Target, FMN reductase from Aliidongia dinghuensis: MGLVPAAVTIITARHGALRNGLTATAVTSVSAEPPQLLICVNRQASAEPLIDGAGRFAVNILTPAHEDAARRFAQSKLSAEERFAGGWIDLPSGVPALADALAVFDCRVVQQSRLGTHSLFIGEVLEIATGAGEPLLYHAGRYRTLA

Starting minibinder: RRRRYDGPVVPFDPDDPVFRYLIDIIVAFLEGLARRDREAVRDAFSRLRSLRRRSRGKDPRVYRMARSARAFLLGIIRDDGFEDYAFLLDDDDD

This is the structural model for those sequences.
């Protein structure tokens, strides 16, 4: 735990015909058995109502090759079409996932709380897909690599 | 289940009072941010710092949990651009 780097993620969701996501680092494990993640999502983020409505989300762990995607999903003014420019597939649930992510955690919401400007979601991890590479990191206002 | 979140969810044990305490800190932090209440935000981090300091060298599990909570709160500040509050997370013991 102490040697695990702080990784940049994209949290993605779909509800009906709508899909969206957000770049996030506020993601942490809260249970190993069952495997559960805690995420914190600004209620103004376009993805928040999709997570709430569908009860599903994916956490896509990024590599340095995904820095452009991280920047797109951090920009509040971009449309979903602009954000999902290439490299995305649909999980069996319909939730978008980054095909070459370092890892994808496919999650079902098991608890949630609306707290002022944010929602906390706890998701049970239903499936994990892993890829190759190193994590994309964010530190002191900059994207970085381990090396 | 139909229940809303009404108690702590822990990396280890939902009845763990340490996890419940950390969730309470996270809740207080978010409420303070929503109100733009700098003192409430500072107080939440002071509770976290106290827990980290009390556990350092004495209880590695609690120390790691407190460090993870700090990283999570930093993530919230970073993700939402609350950089004006980042100085509240600064301490020199780690």
């Amino acid at each position: 735990m102490g040697l695990v780097p702080a990784a940049v993620t994209i949290i993605t969701a779909r509800h009906g015909a709508l899909r969206n996501g957000l770049t996030a680092t506020a993601v942490t494990s809260v249970s190993a058995e069952p495997p559960q993640l805690l995420i914190c999502v600004n209620r103004q983020a376009s993805a928040e109502p999709l997570i709430d409505g569908a009860g599903r989300f994916a956490v896509n762990i990024l590599t340095p090759a995904h820095e452009d995607a991280a920047r797109r999903f951090a920009q509040s003014k971009l449309s979903a079409e602009e954000r999902f420019a290439g490299g995305w597939i649909d999980l069996p649930s319909g939730v978008p996932a980054l095909a070459d992510a370092l890892a994808v955690f496919d999650c079902r919401v098991v608890q949630q709380s609306r707290l002022g400007t944010h929602s906390l979601f706890i998701g049970e991890v239903l499936e994990i897909a892993t890829g190759a590479g190193e994590p994309l990191l964010y530190h002191a206002g900059r994207y970085r690599t381990l090396a | 289940r139909r229940r809303r979140y009404d108690g702590p969810v822990v990396p280890f044990d939902p009845d763990d009072p340490v996890f419940r305490y950390l969730i309470d800190i996270i809740v207080a932090f978010l409420e303070g941010l929503a109100r733009r209440d700098r003192e409430a935000v500072r107080d939440a981090f002071s509770r976290l710092r106290s827990l980290r300091r009390r556990s350092r060298g004495k209880d590695p599990r609690v120390y790691r949990m407190a460090r993870s909570a700090r990283a999570f709160l930093l993530g919230i500040i970073r993700d939402d651009g609350f950089e004006d509050y980042a100085f509240l997370l600064d301490d020199d013991d780690d």

All structures and outcomes below were computed from predictions of the binding interface, not measured.

## Mutant 1

Mutating the binder from P to D at position 11 and L to A at position 30 was predicted to impair binding relative to the starting design, the initial baseline. Binder L30, on helix 1, had packed against target C40, L115, H118 and L120, whereas loop residue P11 only grazed the target. The mutant could not be placed confidently. Alanine was probably too short to cover this largely hydrophobic patch, although the two mutations were not separated.

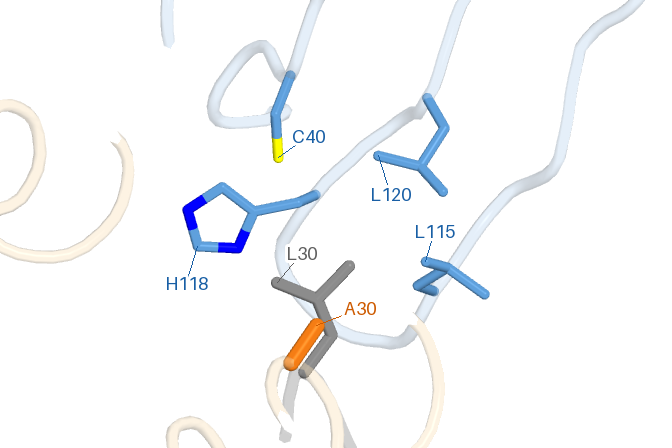
L to A at binder position 30, with the old side chain in gray, the new one in orange and target C40, L115, H118 and L120 in blue. The close-ups each come from a single predicted structure, whose polar contacts are dashed; a bond that most other predictions lack is treated as absent in the text.

## Mutant 2

With F to Y at position 72 and G to V at position 75, the design ranked far worse. On binder helix 3, F72 had nestled among target A26, V27, T28, L38, I39, C40 and L120, while G75 brushed target T25 and A26. No reliable pose emerged. Burying a hydroxyl in a mostly nonpolar pocket, or adding a branched side chain close to the target, could each have been costly.

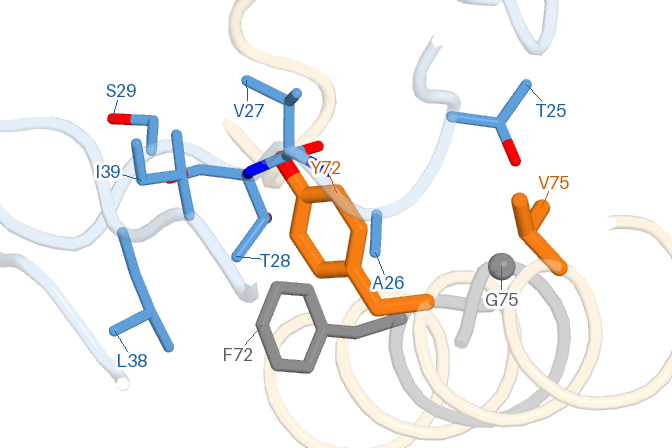
F to Y at position 72 and G to V at position 75, overlaid on the baseline pose beside target T25 to S29, L38 and I39.

## Mutant 3

R to E at position 78 and D to S at position 80 were together predicted to diminish binding greatly. Binder R78 had hydrogen-bonded to target T25 and rested against Y138, and binder D80 had hydrogen-bonded to target N42 and H118. The mutant's placement was uncertain. Reversing one charge and replacing a carboxylate with a shorter, neutral serine may have disrupted this polar network on helix 3.

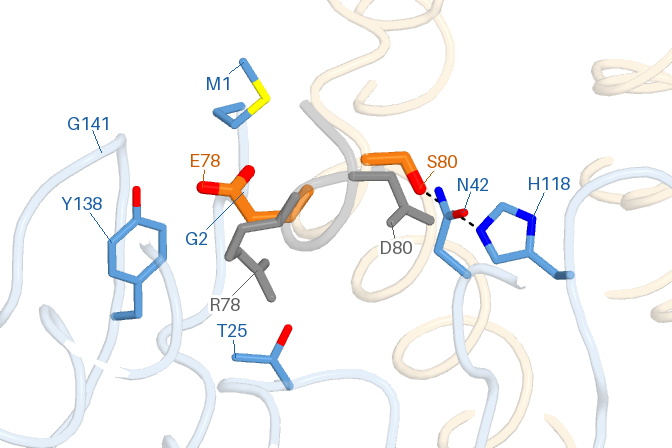
R to E at position 78 and D to S at position 80, with target residues including T25, N42, H118 and Y138.

## Mutant 4

The mutant carrying S to D at position 68 and D to M at position 79 ranked far worse. On helix 3, binder S68 had only skimmed target T28, but D79 had packed against target A24 and T25 and hydrogen-bonded to T25 and the backbone of T25 and A26. Methionine cannot reproduce a carboxylate's hydrogen bonds, which may explain why no convincing complex was predicted.

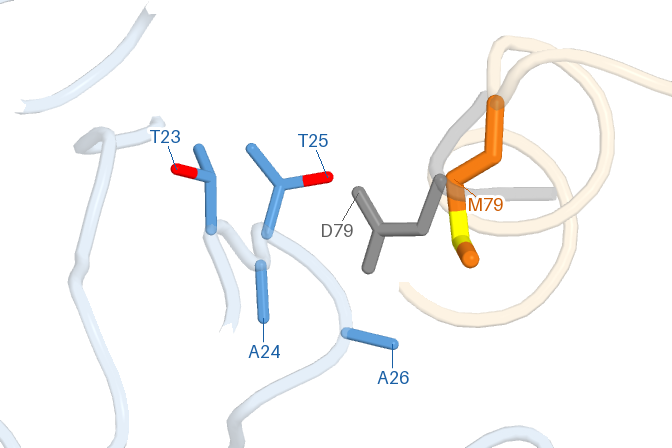
D to M at position 79, overlaid on the baseline pose beside target T23 to A26.

## Mutant 5

Y to Q at position 5, combined with I to F at position 76, was predicted to impair binding severely. Binder Y5, in a loop, had made no persistent contact, while I76 on helix 3 had leaned on target C40 and H118. The pose became unreliable. A rigid aromatic ring may not have fitted the space isoleucine occupied, though the loss of tyrosine could also have mattered.

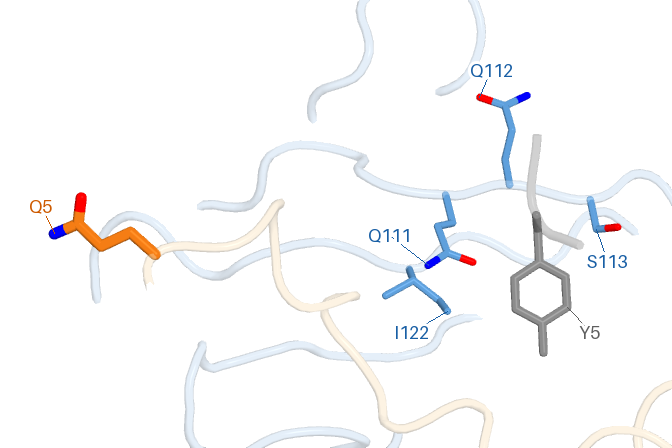
Y to Q at position 5, superimposed on the baseline pose near target Q111, Q112, S113 and I122.

## Mutant 6

P to E at position 11 and R to E at position 78 left the ranking essentially unchanged, and neither was kept. The pose shifted, and binder E11 lost proline's faint contact with target V30 and S31. Binder E78 still packed against target Y138 but no longer hydrogen-bonded to T25. That bond therefore seemed dispensable, pointing to the loss of binder D80 as the likelier problem in mutant 3.

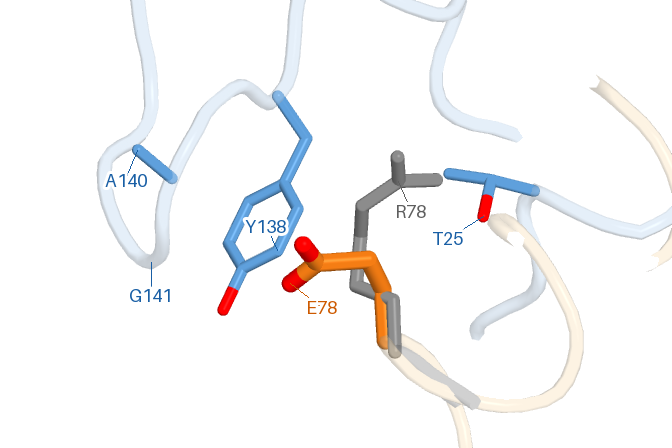
R to E at position 78, with target T25, Y138, A140 and G141.

## Mutant 7

Pairing F to Y at position 72 with F to Y at position 82 gave a design that ranked far worse. Binder F82 lay in a loop without steady target contact, whereas F72 filled the pocket around target V27, L38 and C40. As in mutant 2, the binding mode was unresolved, strengthening the suspicion that this pocket disfavored a hydroxyl.

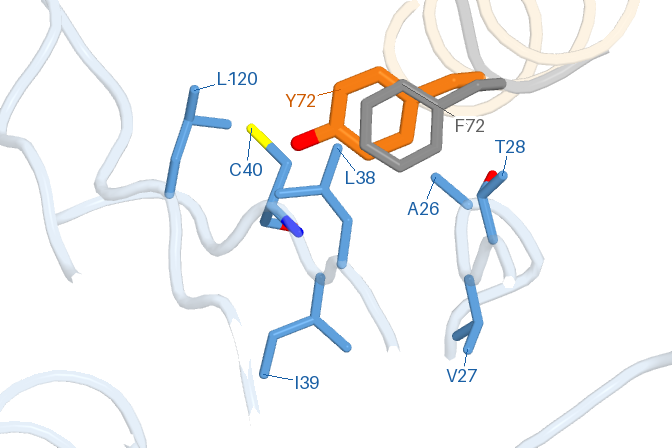
F to Y at position 72, among target A26 to T28, L38 to C40 and L120.

## Mutant 8

Y to F at position 5 and G to A at position 75 were predicted to diminish binding. Binder Y5 had lacked a stable partner, and G75 had only just reached target T25 and A26. Even a methyl group might have hindered the close approach of helix 3, but with no dependable pose, these sparse contacts did not settle the cause.

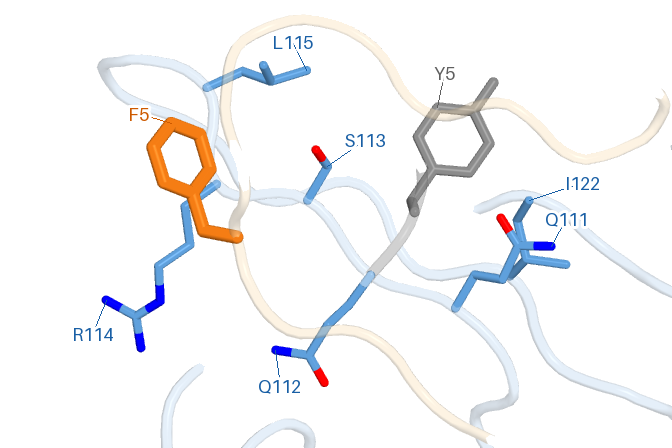
Y to F at position 5, overlaid on the baseline pose near target Q111 to L115 and I122.

## Mutant 9

After R to Y at position 67 and F to Y at position 72, the binder ranked far worse. Both lay on helix 3, but only F72 had consistently engaged the target. The mutant found no well-defined position, again suggesting that tyrosine's extra length and polarity suited the pocket poorly.

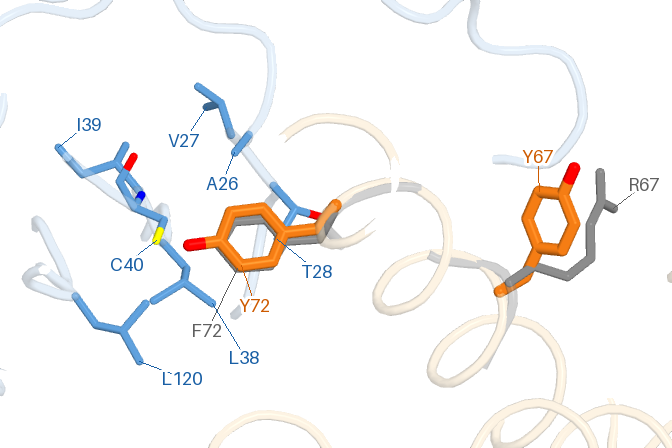
R to Y at position 67 and F to Y at position 72, overlaid on the baseline pose with target A26 to T28, L38 to C40 and L120.

## Mutant 10

F to Y at position 12 with F to Y at position 72 was predicted to impair binding sharply. Binder loop residue F12 had made only glancing contact with target V30, and the new pose could not be trusted. The shared Y72 had now fared badly alongside four different mutations, making it the probable cause, although it was never tested alone.

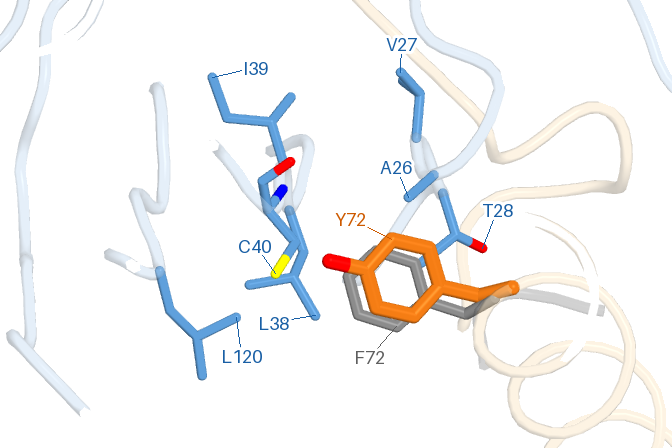
F to Y at position 72, superimposed on the baseline pose with target A26 to T28, L38 to C40 and L120.

## Mutant 11

With P to A at position 14 and A to S at position 71, the design ranked better and became the baseline. Neither binder position, in a loop and helix 3 respectively, held a steady target contact before or after, so their contacts did not explain the gain. The pose shifted, perhaps because removing proline freed the loop or because serine altered packing next to binder F72.

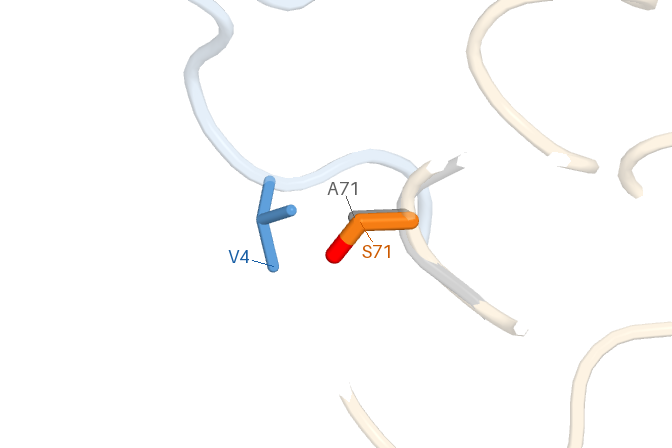
A to S at position 71, with target V4.

## Mutant 12

D to N at position 79 and L to I at position 89 ranked far worse than the new baseline. Binder D79 had retained its hydrogen bonds to target T25 and A26, while L89 on helix 4 lightly touched target M1 and G2. No credible pose was obtained. Asparagine is similar in size to aspartate but uncharged, and swaps an acceptor for a donor. Together with mutant 4, this suggested that the site favored a carboxylate.

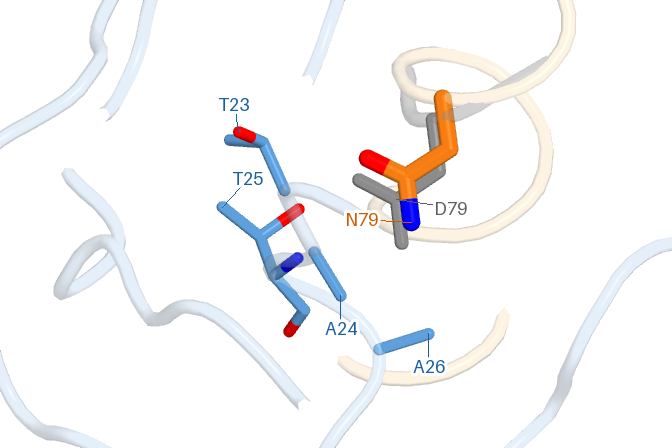
D to N at position 79, with target T23 to A26.

## Mutant 13

R to N at position 1 and G to Y at position 75 were predicted to diminish binding drastically. Binder R1, on strand 1, had no lasting contact, and G75 again lay close to target T25 and A26. The complex was poorly defined. Alanine, valine and tyrosine at position 75 had all accompanied losses, consistent with limited room there, though each came with another mutation.

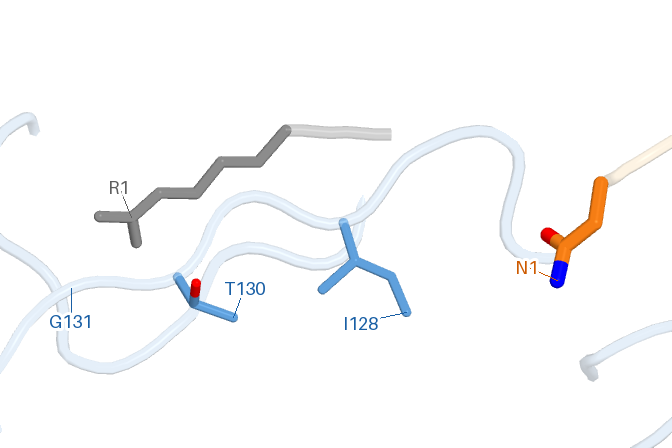
R to N at position 1, overlaid on the baseline pose near target I128, T130 and G131.

## Mutant 14

The combination of F to M at position 72 and L to Y at position 89 ranked far worse. Binder F72 had still occupied its pocket, with L89 at the fringe of the interface, and the mutant could not be positioned reliably. Methionine is hydrophobic but lacks a flat, rigid ring, so the pocket may have required shape as well as nonpolarity. The bulkier binder Y89 could also have contributed.

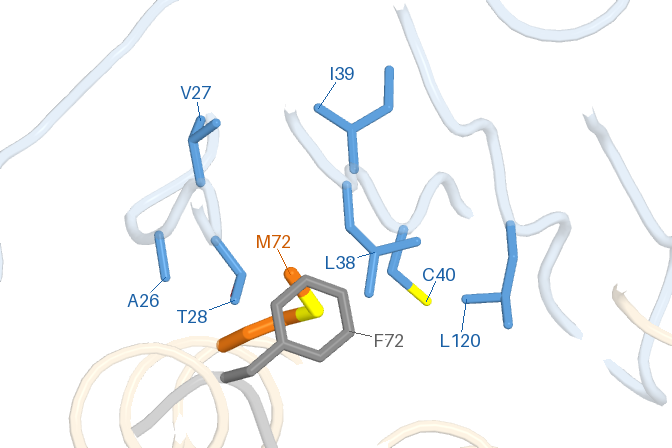
F to M at position 72, among target A26 to T28, L38 to C40 and L120.

## Mutant 15

R to L at position 2 and I to M at position 23 were predicted to boost binding greatly, and both were kept. Neither original residue had steadily contacted the target. In a shifted pose, binder L2 on strand 1 packed against target E127 and A129, and M23 on helix 1 grazed target L38 and L120. Binder A34 gained contact with target G116, while binder D80 stopped packing against target N42 but kept its hydrogen bond. Leucine may have suited the nonpolar parts of the target strand, and flexible methionine may have helped helix 1 settle, but neither could be credited alone.

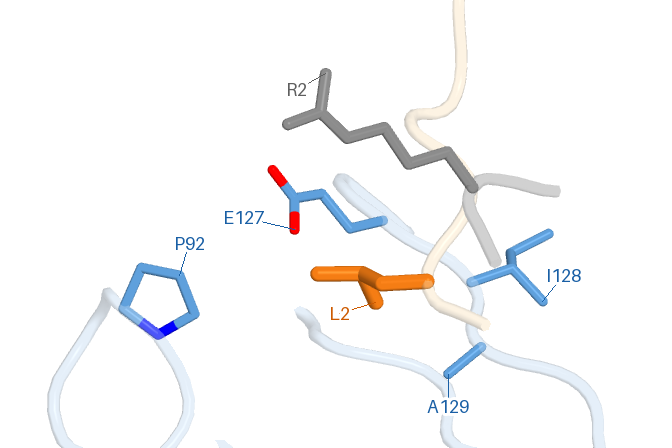
R to L at position 2, with the previous binder overlaid on the new pose near target P92, E127, I128 and A129.

## Final design

The best design was mutant 15, which ranked far better than the start and carried L2, A14, M23 and S71: RLRRYDGPVVPFDADDPVFRYLMDIIVAFLEGLARRDREAVRDAFSRLRSLRRRSRGKDPRVYRMARSARSFLLGIIRDDGFEDYAFLLDDDDD

Its interface was predicted confidently and extended beyond the original helical contacts. Binder R3 and Y5 formed backbone hydrogen bonds with target I128 and L126, respectively. Binder Y5 also packed against target P34 and P35, and binder F12 against target V30, Q36 and I122.

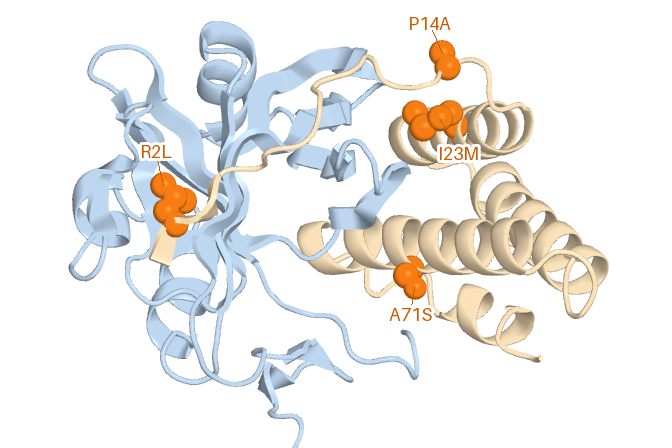
The final complex, with the target in pale blue, the binder in pale orange and side chains differing from the start as orange spheres.

## What the predictions favored

Because mutations came in pairs, individual preferences remained inferences. The predictions favored a hydrophobic center on the binder: phenylalanine at 72 in the pocket around target V27, L38 and C40, flanked by aliphatic L30 and I76. Beside it, they favored glycine at 75 and aspartates at 79 and 80, the first hydrogen-bonding to target T25 and A26 and the second to target N42 and H118. Binder position 78 appeared to tolerate either charge. An N-terminal segment paired with target L126 to A129, with leucine at 2 and methionine at 23, accompanied the best ranking. The changes to avoid were tyrosine or methionine at 72, a side chain at 75, a shortened residue at 30, an aromatic ring at 76 and loss of the carboxylate at 79 or 80.